# Pairing a minibinder with a bacterial chaperone

A threonine sits partway along a β-strand of our target, a bacterial molecular chaperone, offering both a backbone to hydrogen-bond with and a side chain to lean on. Our 64-residue minibinder lays its third strand along this stretch, with a helix packed alongside.

Target sequence: MRRLKCEKETIILTNEDDGFYDVYTFNQSLQKRLRSFAEKYPDDCWLKGSSEDGSETYMIKKGRLSLNLRPPYSKDRIHKATERIIEEQKEQSKDS

Starting binder: GPFEEVKMPLPKGWIAWRIWFYDGDDRWDIFLVKSDKDLYLVVIINAYDPDETFQAIIERIKNQ

Every structure and outcome here is computed, so the verdicts reflect predicted interface scores and not measured affinities. Each round mutates the reference, meaning the best design so far, and is compared with it. Mutations are always in the binder.

## 1. P2Y

What happens when P2, a loop residue that grazes the target's R77, becomes tyrosine? The predicted effect is neutral, and the start remains the reference. Y2 also only grazes R77, and a new contact between binder F21 and target I78 brings no evident benefit.

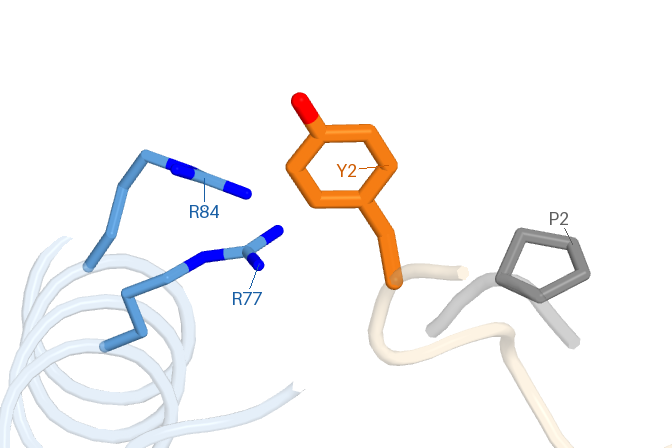
P2Y near target R77 and R84, with the old binder overlaid on the new pose, the old side chain gray, the new one orange and target residues blue. Each close-up shows one of several predicted models, with close polar atoms joined by dashes; the discussion ignores those that don't recur across predictions.

## 2. I45E

Can glutamate replace I45, which pairs backbones with target T10 and packs against it? The variant is predicted to bind far worse and is dropped. It has no reliably modelled pose, plausibly because a charge is costly in a sheltered spot between paired strands.

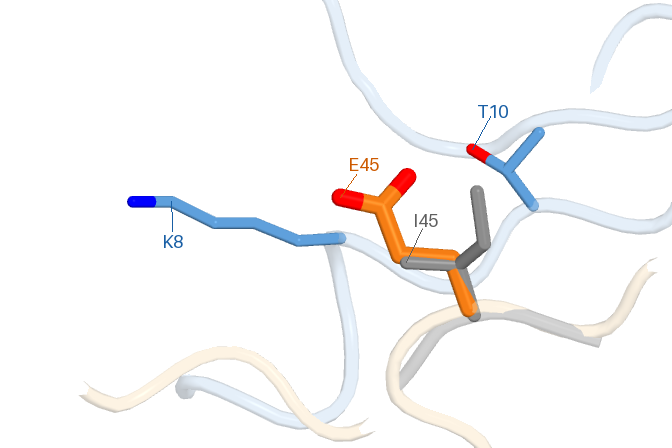
I45E overlaid on the earlier pose, beside target K8 and T10.

## 3. P2Y, V43I, N46G and A47S

What if P2Y returns with changes at V43, which pairs with and packs against target I12, and at loop residues N46 and A47, which touch target K8 and E9? The combination is inferior by the score. S47 gains a hydrogen bond to E9, but I43 keeps only its backbone bond, G46 makes little contact, and the pose shifts. Glycine may loosen the loop, though no single mutation can be blamed.

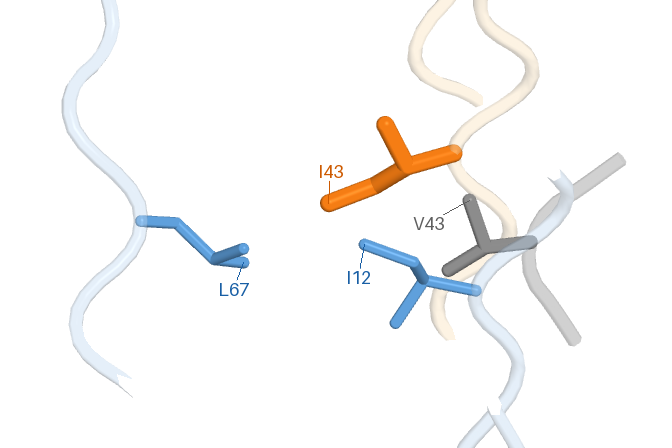
V43I beside target I12 and L67.

## 4. D25H, D38L, L41P and V43L

In the binder's loops, D25 has no steady partner and D38 hydrogen-bonds to target N15, while strand residues L41 and V43 pair with target T14 and I12. How does changing all four fare? The predicted effect is strongly negative, and no dependable pose emerges. Proline is the natural suspect, since it lacks the backbone NH used in strand pairing.

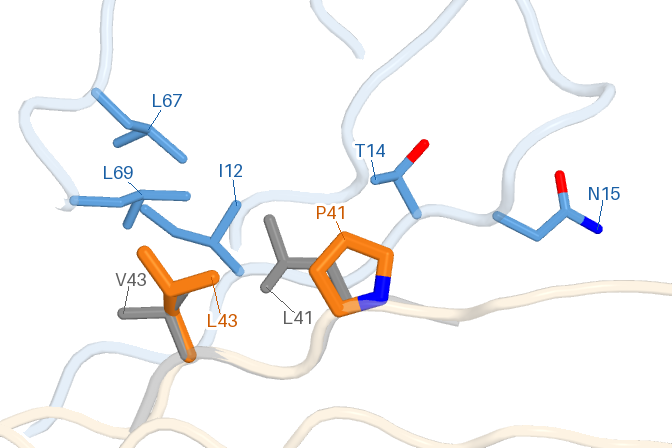
V43L and L41P overlaid on the earlier pose, near target I12, T14 and N15.

## 5. F21L and V43I

F21, in the binder's first strand, rests on target Y73, and V43 on target I12. What comes of shrinking one and enlarging the other? The pair is predicted to bind better and becomes the reference. L21 only brushes target L69, I43 retains just the backbone bond, and binder I19 leaves Y73, so the contacts do not explain the gain.

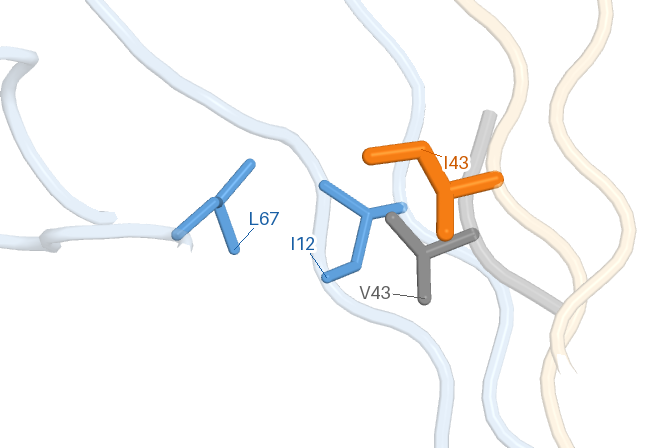
V43I with target I12 and L67.

## 6. F3L and I44A

Do smaller side chains suit loop residue F3, which lies against target I85, and strand residue I44, which skims target T10? This variant is predicted to bind worse. L3 still meets I85 and A44 makes only faint contacts, while binder A47 loses target E9. Alanine favors strands less than isoleucine does, which may contribute.

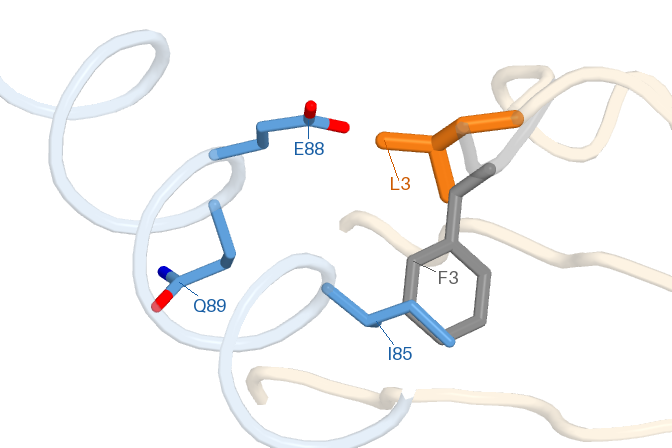
F3L near target I85, E88 and Q89.

## 7. T53H

How does histidine do in place of T53, a helix residue touching target I11? The two designs are about level by the score, so threonine stays. H53 keeps I11 and hydrogen-bonds to target E9, and binder D23 reaches target L69 and R70. Binder N46 and A47 lose their packing, perhaps offsetting those gains.

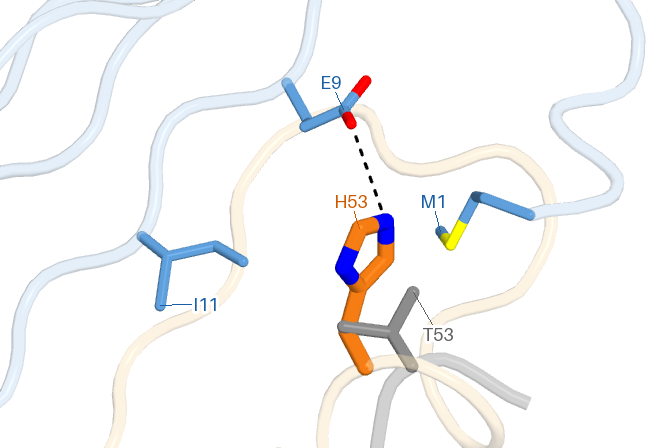
T53H with target M1, E9 and I11.

## 8. L41S, I44V, I45L and A47I

L41 packs against target T14, I44 and I45 lie by target T10, and A47 meets target E9. What follows from rewriting this stretch? The result is far inferior by the score. S41 keeps its backbone bond but loses its packing, and binder L39 unpairs from target E16. New contacts, including V44 against target I11, apparently cannot make up for a looser end of the strand.

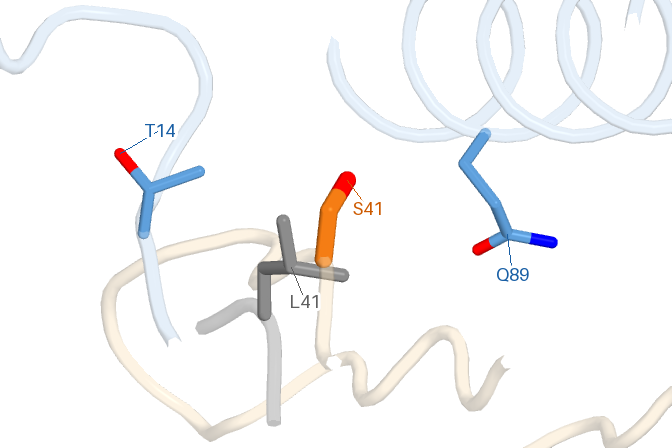
L41S beside target T14 and Q89.

## 9. Y22W, L41E, N46E and I57Y

What about glutamates at L41 and N46, which touch target T14 and K8, plus larger side chains at Y22, near target P72, and I57, against target I11 and L13? Predicted binding is far worse, and the binder cannot be placed with confidence. Charge at position 41 or crowding at 57 could be responsible.

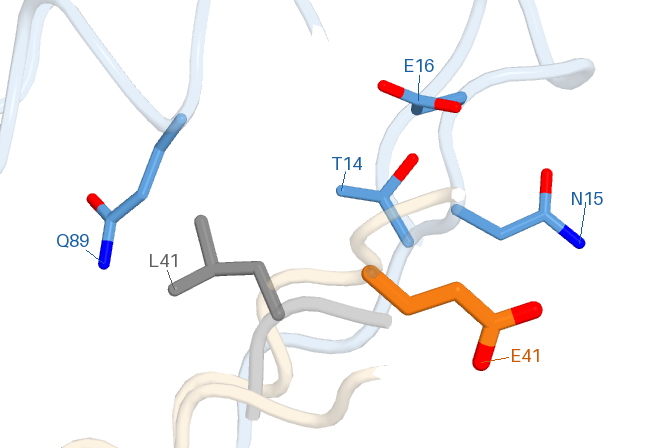
L41E overlaid on the earlier pose, near target T14, N15, E16 and Q89.

## 10. Q55L

Does it matter if Q55, a helix residue with no lasting target contact, becomes leucine? The predicted effect is negative, and glutamine stays. L55 has no steady partner either, leaving the result unexplained by contacts.

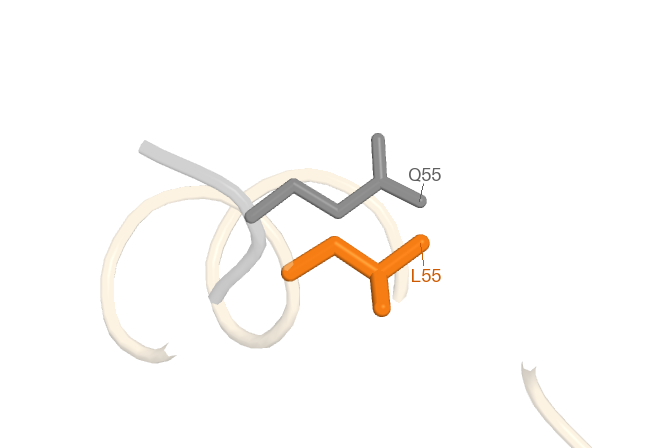
Q55L, with no target residue close enough to draw.

## 11. L39H

L39 begins the binder's third strand and bonds to target E16 backbone to backbone. Can histidine do the same job? The variant is far inferior by the score and yields no trustworthy pose. The side chain evidently matters too, possibly because leucine helps hold the strand in position.

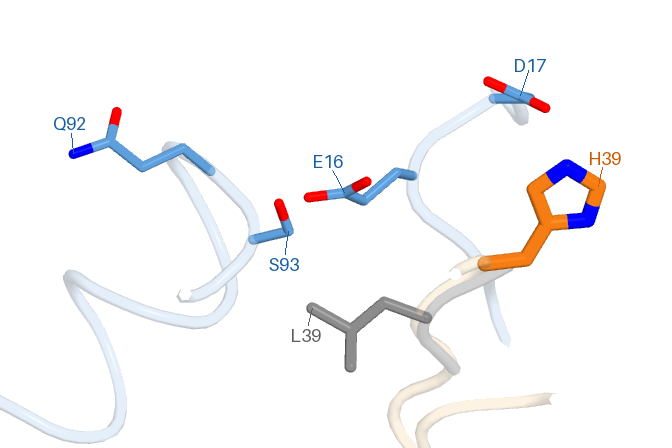
L39H overlaid on the earlier pose, near target E16, D17, Q92 and S93.

## 12. L39F and I45M

Would other hydrophobic residues serve at L39 and I45, the backbone partners of target E16 and T10? Together they are predicted to bind far worse. Both backbone bonds survive and F39 adds packing against target E16 and Q89, but binder N46 and A47 lose their contacts. Shape may count here as well as hydrophobicity.

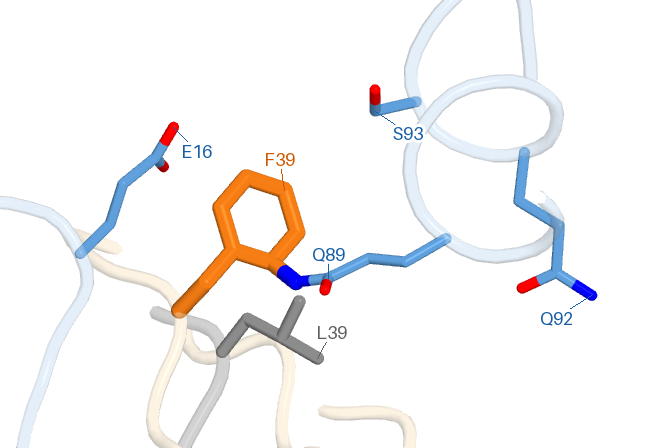
L39F among target E16, Q89, Q92 and S93.

## 13. L41H

What does histidine alone do at L41, the partner of target T14? The predicted effect is negative, so the round 5 design remains the reference. H41 keeps both the backbone bond and the packing, and even adds a hydrogen bond to target E16. That bond may not repay the cost of partly burying a polar ring.

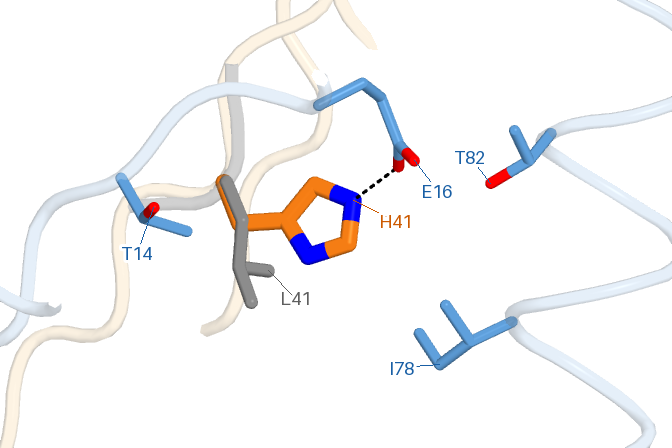
L41H near target T14, E16, I78 and T82, with the old binder overlaid on the new pose.

## 14. D38V

In the reference, loop residue D38 sits close to another acid, the target's D17. How does valine compare? It is superior by the score and is carried forward. V38 packs against target N15, and binder L39 gains a further hydrogen bond to target E16. Relief of charge repulsion is a likely reason.

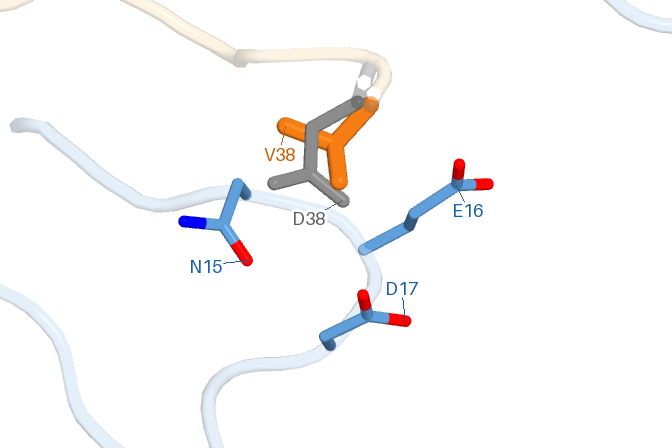
D38V beside target N15, E16 and D17, with the old binder overlaid on the new pose.

## 15. F3Y, V38G, E52R and T53S

F3, V38 and T53 touch target I85, N15 and I11 respectively, while helix residue E52 has no regular partner. Where does replacing them lead? Predicted binding is about unchanged, and the reference holds. Those packing contacts fade, but S53 hydrogen-bonds to target E9 and binder Y40 meets target L13. Glycine also leaves position 38 uncharged, which fits the repulsion idea without proving it.

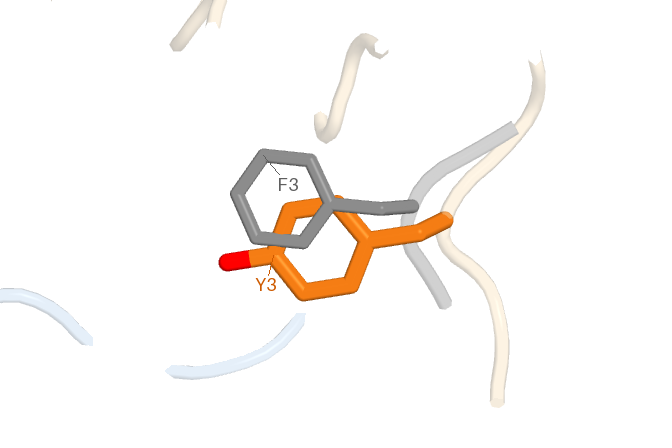
F3Y with the old binder overlaid on the new pose and no target residue near enough to draw.

## 16. W17L and L41N

What if W17, in the first strand against target I85 and Q89, becomes leucine while L41, opposite target T14, becomes asparagine? The predicted effect is strongly negative, with no convincing pose. A polar residue at 41 is again a plausible cause, although W17L may share the blame.

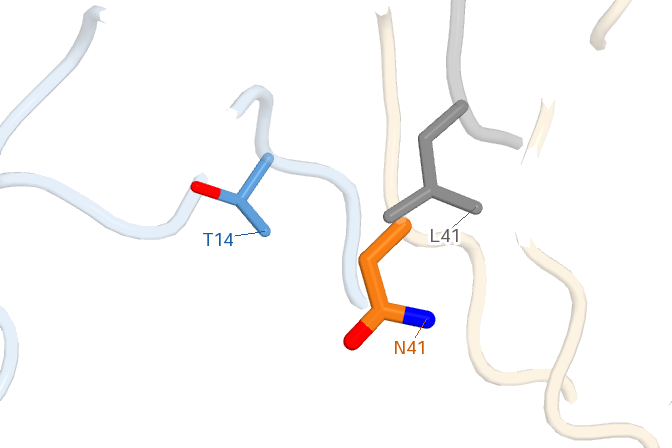
L41N beside target T14.

## 17. W17G, L21Y, Y48Q and I57V

W17 lies against target I85 and Q89, L21 now meets target Y73, loop residue Y48 brushes target C6 and E9, and I57 covers target I11 and L13. How do these four mutations add up? The variant is predicted to bind better and becomes the reference. Y21 packs against target R70 and hydrogen-bonds to its backbone, V57 keeps both partners, Q48 touches little, and G17 has no steady contact. The tyrosine is an appealing explanation, but it is not tested alone.

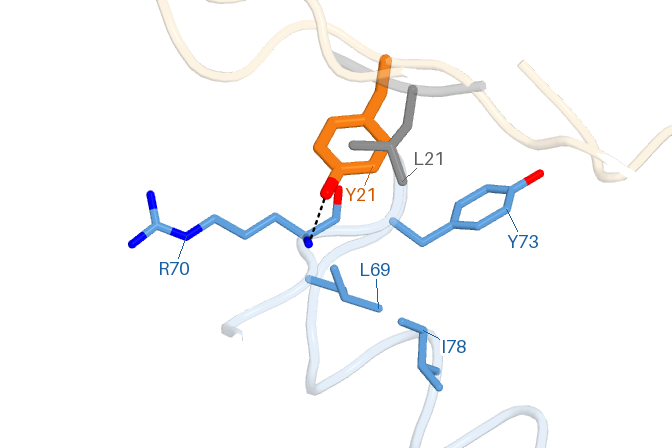
L21Y among target L69, R70, Y73 and I78.

## 18. A47S

What does a hydroxyl do for A47, the loop residue resting on target E9? The variant roughly ties with the reference by the score, so alanine stays. S47 keeps the packing and adds a hydrogen bond to E9, which may merely replace bonds to water.

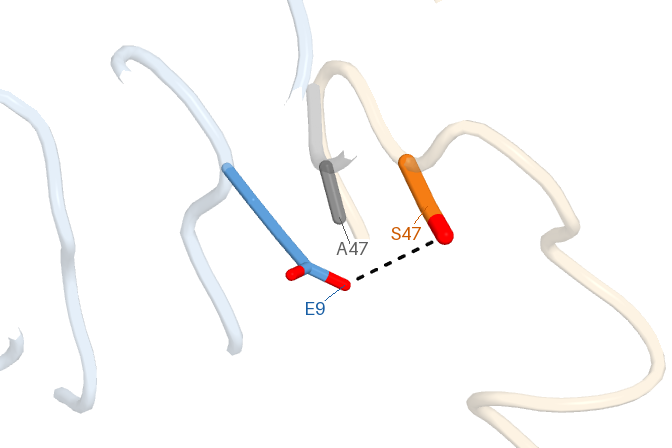
A47S beside target E9.

## What this target wants

The best design comes from round 17. It carries W17G, F21Y, D38V, V43I, Y48Q and I57V, has a confidently modelled interface, and is predicted to bind far better than the start.

Final binder: GPFEEVKMPLPKGWIAGRIWYYDGDDRWDIFLVKSDKVLYLVIIINAQDPDETFQAVIERIKNQ

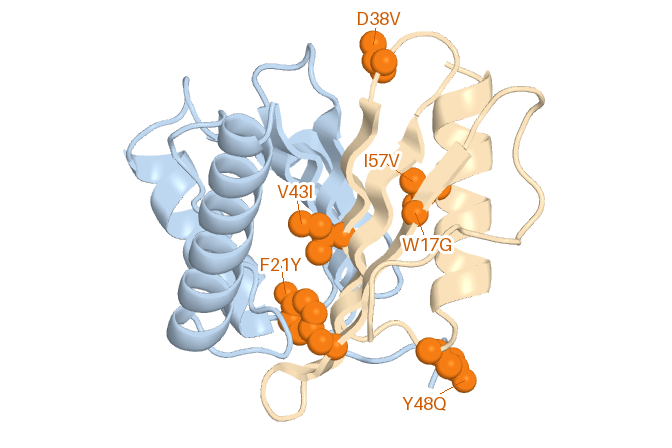
The final complex, with the target pale blue, the binder pale orange and side chains that differ from the start as orange spheres.

The predictions favor a hydrophobic binder strand whose L39, L41, I43 and I45 pair backbones with target E16, T14, I12 and T10. Leucine is preferred at 39 and 41 and isoleucine at 45, as every variant that changes one of them ranks lower. Position 43 pairs as either valine or isoleucine.

Around that strand, they favor an uncharged residue at 38, near target D17, and aliphatic side chains at helix positions 57 and 61, over the patch formed by target I11 and L13. In the best model, binder Y21 and D23 hold target R70, binder W28 and I30 cover target L69, and binder R60 forms a salt bridge with target D22, though none of these contributions is isolated.

The predictions argue against polar or charged residues at 39, 41 and 45, an acid at 38, and probably proline within the pairing strand. They also give little reason to chase side-chain hydrogen bonds to target E9 or E16: keeping the strand paired and well packed appears to matter more.